Researcher: A tryptophan on a target loop marks this site, lying against the CDR3 of our nanobody. The target is a glycerophosphoryl diester phosphodiesterase from Jiangellaceae: MTLTGGPPVLFAHRGAMAREPENTLPSFELALRLGATGLESDAWVSADGVVVLDHDGVVGPRFRRRPISAVPRAELPAHVPSLEELYAACGTDFELSLDVKDPAAFGPVVSVVRAAGVPPRTWLCHPSLSVVSRWREEAGDVRLVDSTRVSRLQDGVRGRARTLAARGIDAVNFHWQDWTPIYVDLFHEAGVHAFGWDAQTPKVLDRLLATGVDAVYGNHVDRLVAAAARLN

The nanobody, our first working design, is: EVQLVESGGGVVQPGRSLRLSCAASGFTIKFFAMSWVRQAPGKGLEWIGDIFVGGDTEYNPSLKSLVTISRDDSTNTLYLQMNSLRAEDTAIYYCAKVESMKSGPYDLWGKGTLVTVSS

Structure prediction before any mutation:
Amino acid sequence: MTLTGGPPVLFAHRGAMAREPENTLPSFELALRLGATGLESDAWVSADGVVVLDHDGVVGPRFRRRPISAVPRAELPAHVPSLEELYAACGTDFELSLDVKDPAAFGPVVSVVRAAGVPPRTWLCHPSLSVVSRWREEAGDVRLVDSTRVSRLQDGVRGRARTLAARGIDAVNFHWQDWTPIYVDLFHEAGVHAFGWDAQTPKVLDRLLATGVDAVYGNHVDRLVAAAARLN
Amino acid sequence: EVQLVESGGGVVQPGRSLRLSCAASGFTIKFFAMSWVRQAPGKGLEWIGDIFVGGDTEYNPSLKSLVTISRDDSTNTLYLQMNSLRAEDTAIYYCAKVESMKSGPYDLWGKGTLVTVSS
């Protein structure tokens, strides 16, 4: 059972990337039409302070690649959307999970999310616990996610659950192989959401959802939706 | 051409320190999360640690007191400092460009450098 008792969030990894180019508006729009209840992407910031969505954070021809941080928004390729453009095209009735790849993007992301009116539906992820902990002071109602693996936990699963709760970090995000019902229960007892990633096949999705995780991430929105329907 | 080249491996006595280098070409390492990983003979891959955009680090808890990851932006080079080496640290050491955790762990690997700890 999820922490809230409601259905798990179905995060479309980089949109409907099994069917449309990743991290593009068509991919995000398709994911929602297919029944995803969340979108996932990677956040960077342009030279002039615009939050954009891209996996690698570089643009340009093979021998002259430039970091997005060095390029004004107007010079970025047309297919690279801004976060504002995501909300304009898709509205706001979904959960959003963002890997904040450039630390300079954190403040601008929070600003855009607040202007769109959706802080509690926005989940900011980073693999460093110290980074996520520092975000708490500036994030307000924006949700924070510790993205890690069980093997990386110095304090063990129970210890990490207590640490996340004490620091006001809203979720933990593990690879699907790390999740068991016992681990989900430990985080839920601490009031922490449990998210599972890399859930690509129906069998993996069924196993992962049966643990009681609060969200799953995958490339195949049709598989996410079908697995959620089977869960009940 | 995009590549990572490790160096600094070799035979070293137990208790000594060793610094490995990873030279990157074709991309600027400070704009990406980078990792060190090792593989001991007959074993699977073992994650050593990451350095993220902005310079924050995370380490494998079992190695945290023995290793330090750093980078030199002016030479586009990643480093792994290893101290108090033991026979169990014998491995091929790789640097890697970190992929998103949600799309797989690494999208570019070096060829590796062998460290042998032997008395």

Modeller: Every structure and binding effect here comes from computation rather than measurement. Numbering runs sequentially along each chain, with no antibody scheme.

Researcher: In CDR1, F31 rests on target P67. What's F31D likely to do to binding?

Modeller: Likely diminish it greatly. No reliable pose emerges. Losing the ring's contact may matter in this sequence context.

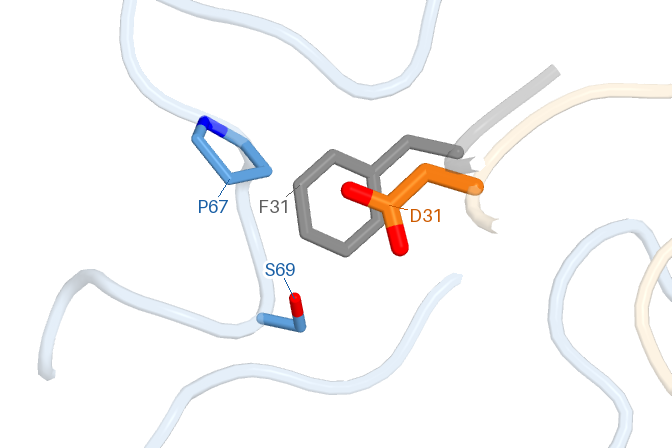
F31D beside target P67 and S69, with the old side chain gray, the new one orange and target residues blue. Dashes in these pictures mark polar contacts in a single prediction; the discussion ignores those that don't recur across predictions.

Researcher: Y106 in CDR3 only grazes target R152. Would Y106N count as affinity-maturing?

Modeller: No, predicted affinity erodes sharply, and the placement becomes uncertain. So faint a contact doesn't explain that; perhaps tyrosine supports the loop's shape.

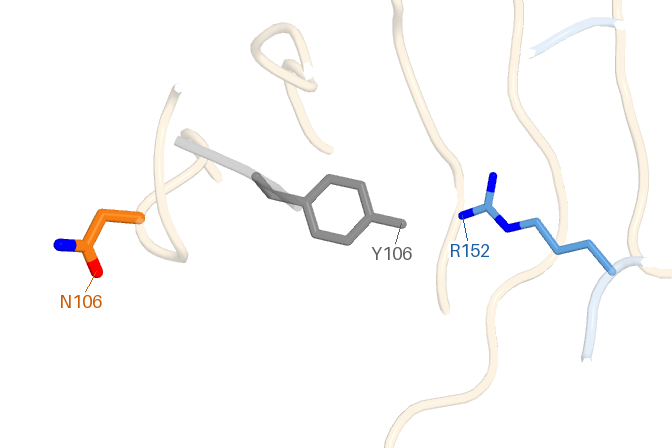
Y106N laid onto the earlier pose, near target R152.

Researcher: F32 touches target V58, while F52 in CDR2 covers target H126, P127 and S128. Could F32V with F52I boost binding?

Modeller: No, they likely reduce it severely, leaving no convincing complex. Smaller, branched side chains may not cover what the rings do, though neither mutation is isolated.

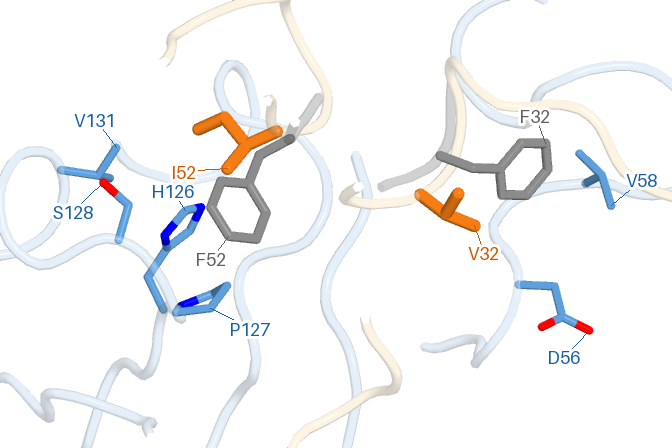
F52I and F32V with target V58, H126, P127 and S128.

Researcher: Binder D56 meets target V131 and forms a salt bridge with R134. M101 lies against target S147, T148 and W197, and S103 hydrogen-bonds to target R14. What are D56Y, M101Q and S103L likely to do?

Modeller: Likely weaken binding greatly. The docking is unresolved. Losing the salt bridge, the hydrogen bond or methionine's nonpolar packing could each contribute.

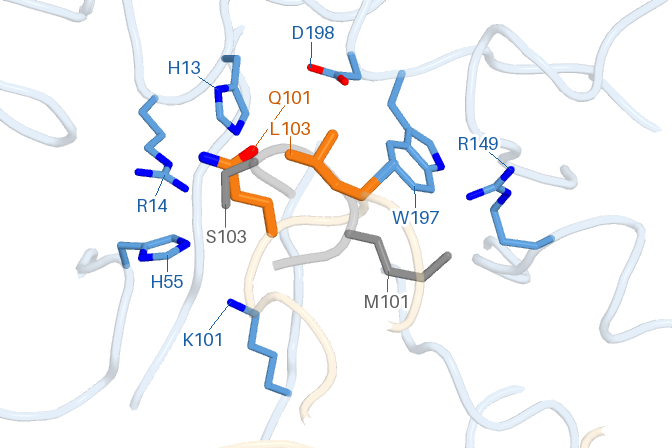
M101Q and S103L among target R14, H55, R149 and W197.

Researcher: F31 sits on target P67, and E58 hydrogen-bonds to target S128 and the L129 backbone. K102 reaches target H13, E40, W197 and Y217, pairing with D99. Would F31L, E58D and K102S mature affinity?

Modeller: No, expected affinity falls steeply, with no dependable pose. All three side chains shrink and may fall short of their partners.

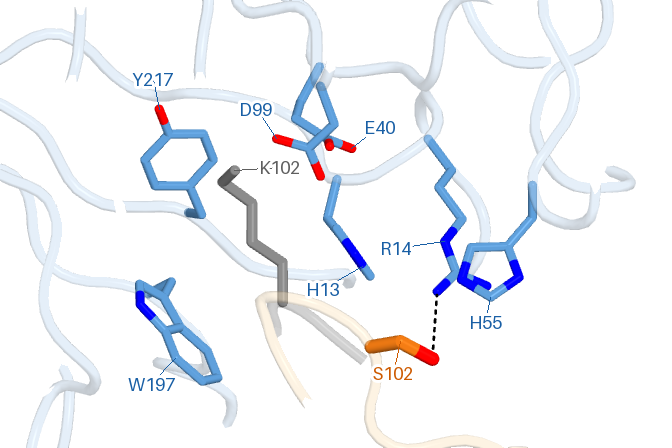
K102S among target H13, E40, D99, W197 and Y217.

Researcher: S100 in CDR3 brushes target R14, D42, H55 and D99. Could S100E strengthen binding?

Modeller: No, it likely weakens it drastically, and the complex is poorly defined. Glutamate may crowd this spot and repel the two aspartates.

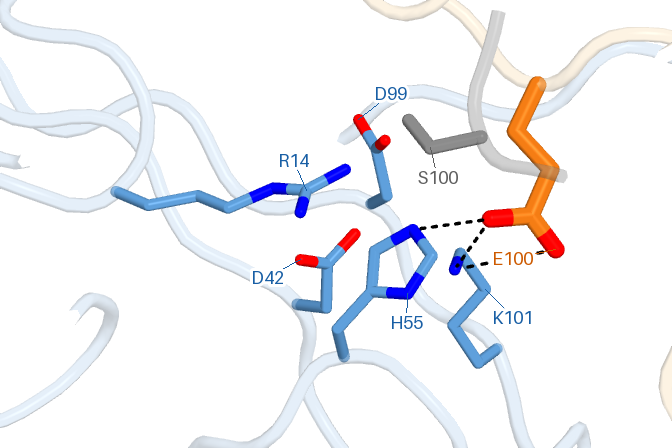
S100E near target R14, D42, H55 and D99.

Researcher: Still in the starting sequence, F31 contacts target P67, V53 in CDR2 contacts target P103, and M101 contacts target S147, T148 and W197. What should F31D, V53I and M101P do to binding?

Modeller: Likely enhance it, so all three enter the working design. D31 still meets target P67, I53 spans target W44, K101 and P103, and P101 settles on target P127. Binder E99 loses its salt bridge to target R14, K102 leaves target H13, and D107 no longer sits near the like charge of target D56. Fuller packing or a stiffer CDR3 may help, but the credit can't be divided. F31D, damaging alone, is tolerated in this company.

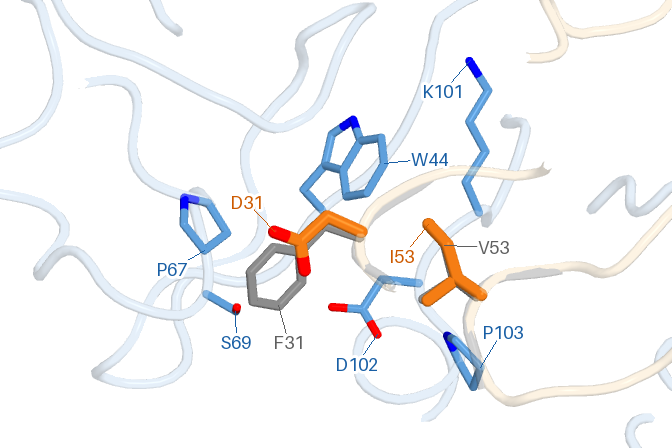
V53I and F31D with target W44, P67, K101 and P103.

Researcher: I53 now lies against target W44, K101 and P103. Would I53N improve affinity?

Modeller: No, computed affinity drops heavily, without a trustworthy pose. Asparagine is similar in size, so its polarity probably suits this patch poorly.

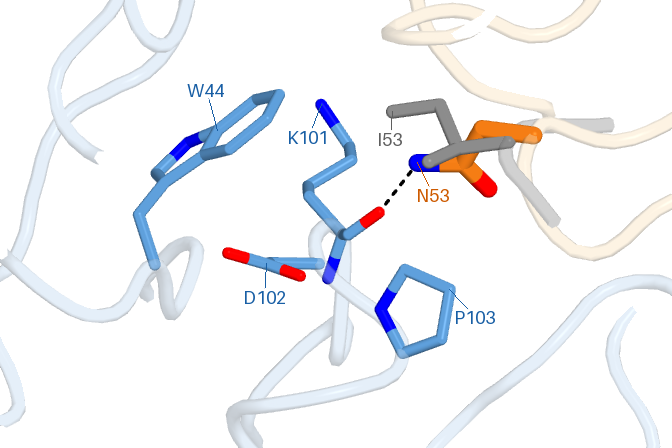
I53N facing target W44, K101, D102 and P103.

Researcher: With I53 on that patch, E99 hydrogen-bonds to target H55, and K102 contacts target D99, W197 and Y217. Could I53F, E99T and K102N boost binding?

Modeller: No, they likely cut it sharply, and no clear arrangement emerges. The ring may be too bulky, or the shorter CDR3 residues may forfeit their contacts.

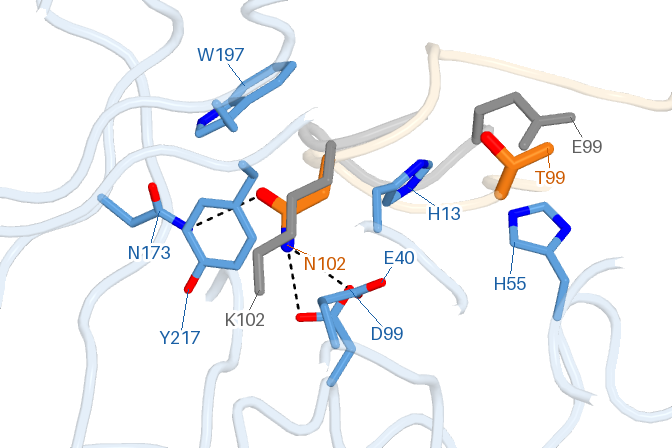
K102N and E99T near target H55, D99, W197 and Y217.

Researcher: In CDR2, D50 forms a salt bridge with target R152, I53 meets the target's W44 patch, and E58 bonds to target S128 and L129. What's the likely effect of D50Y, I53F and E58R?

Modeller: Much weaker predicted binding, with no settled pose. Removing two acids and adding arginine plausibly suits the R152 region badly, and bulk at 53 may also hurt.

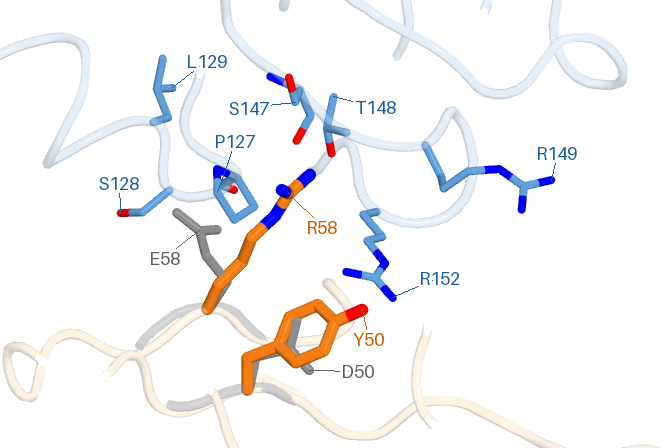
E58R and D50Y laid onto the earlier pose, near target S128, L129 and R152.

Researcher: F32 leans on target V58. Would F32Y be an affinity-maturing mutation?

Modeller: No, predicted affinity stays about flat, and the working design keeps F32. Tyrosine makes the same contact, suggesting that the ring does the work.

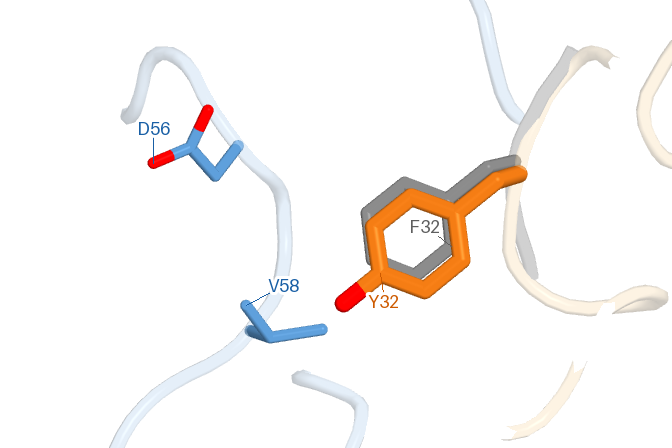
F32Y beside target D56 and V58.

Researcher: Could I53Y, at the contact with target W44, K101 and P103, tighten binding?

Modeller: No, it likely loosens it greatly, and the nanobody can't be placed reliably. Together with both phenylalanine variants, this suggests too little room for a ring.

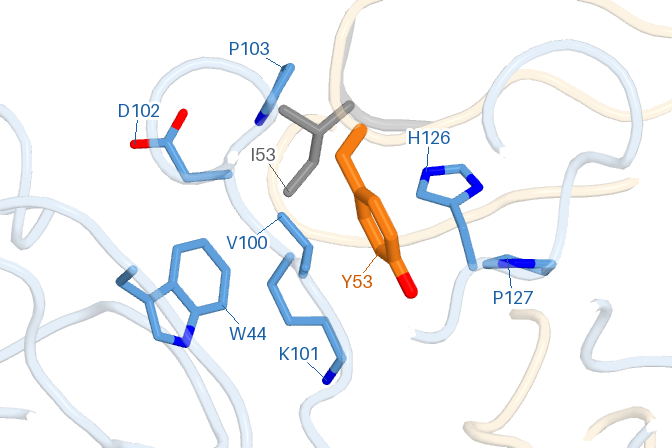
I53Y among target W44, K101, P103 and H126.

Researcher: K102 touches target W197 and Y217 and has a salt bridge to D99. What's K102I likely to do to binding?

Modeller: Likely enhance it, and it carries forward. I102 instead nestles against target P127, S147, T148 and R149, while keeping W197. Binder S103 also gains W197, and the backbone of binder Y59 hydrogen-bonds to target Q154, though E58 loses its bond to target S128. Nonpolar packing in this new spot seems to outweigh the salt bridge.

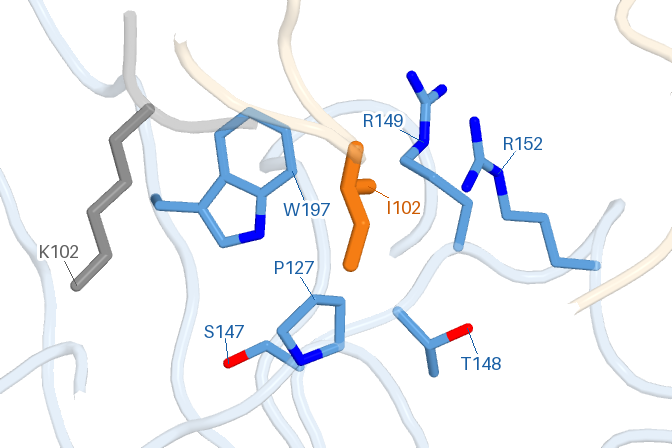
K102I, with the old binder laid onto the new pose, near target P127, T148, R149 and W197.

Researcher: E58 still touches target S128 and bonds to the L129 backbone, and Y59 has that backbone bond to target Q154. Would E58L with Y59P mature affinity?

Modeller: No, modelled affinity erodes, so neither is kept. L58 merely skims target P127, while P59 retains the backbone bond and binder K64 gains a hydrogen bond to Q154. Losing glutamate's contacts is a plausible cause, although proline could also strain the chain.

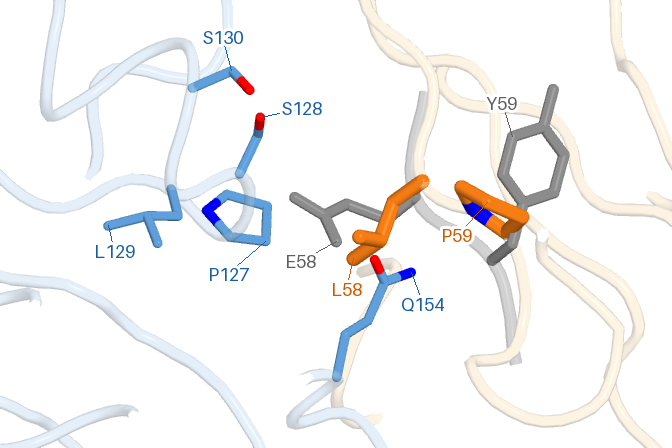
E58L and Y59P with target P127, S128, L129 and Q154.

Researcher: I102 contacts target P127, S147, T148, R149 and W197, while nearby binder P105 has no lasting target contact. Could I102V with P105K boost binding?

Modeller: Yes, they likely do, and both join the working design. V102 trades target S147 for R152 and keeps the rest; K105 finds no consistent partner. Valine may fit better, or replacing proline may relax the loop. This trial can't separate them.

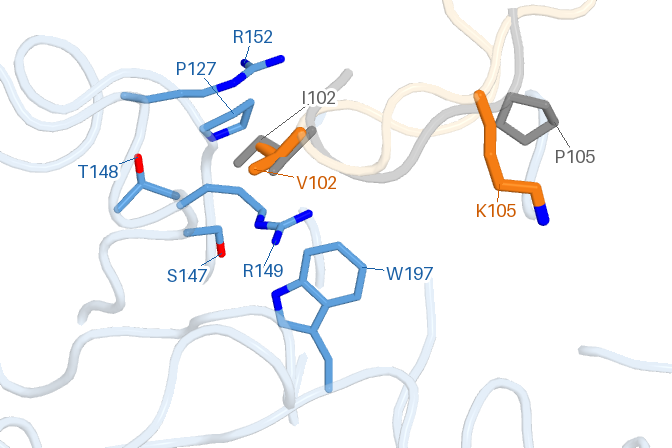
I102V and P105K with target P127, R149, R152 and W197.

Researcher: Binder D56 hydrogen-bonds to target S130, touches V131 and pairs with R134. What's D56P likely to do to binding?

Modeller: Likely almost nothing, so D56 stays. Proline keeps only the V131 contact. Those polar interactions may add little, or proline's rigidity may offset their loss.

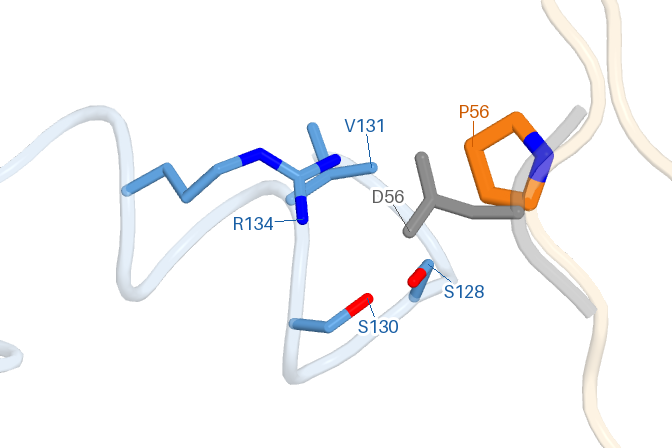
D56P beside target S130, V131 and R134.

Researcher: Which design comes out best overall?

Modeller: The one carrying F31D, V53I, M101P, K102V and P105K, with a confidently modelled interface and far better predicted binding than the start: EVQLVESGGGVVQPGRSLRLSCAASGFTIKDFAMSWVRQAPGKGLEWIGDIFIGGDTEYNPSLKSLVTISRDDSTNTLYLQMNSLRAEDTAIYYCAKVESPVSGKYDLWGKGTLVTVSS

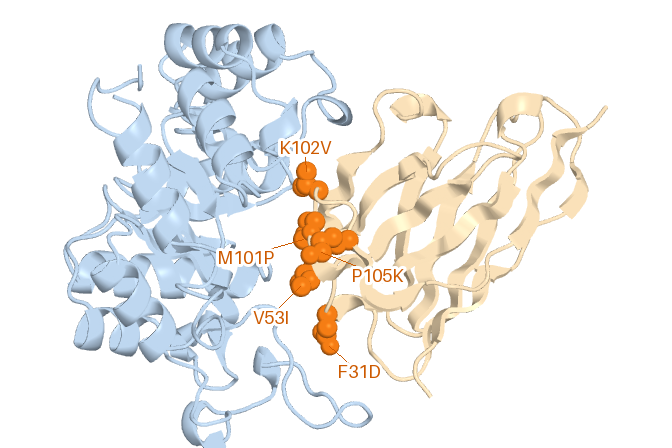
The whole final complex, target pale blue and binder pale orange, with side chains that differ from the start as orange spheres.

Researcher: What does this target want from a binder?

Modeller: The predictions favor compact nonpolar side chains: I53 against target W44 and P103, P101 on target P127, and valine or isoleucine at 102 between target P127 and W197. They also favor keeping Y106 and, on evidence from combined mutations, rings at 32 and 52, D50 opposite target R152, and E58 reaching the target's L129 backbone. Binder position 56 accepts proline, while aspartate at 31 depends on context. They argue against asparagine or an aromatic ring at 53, glutamate at 100 and, less certainly, short polar residues at 102.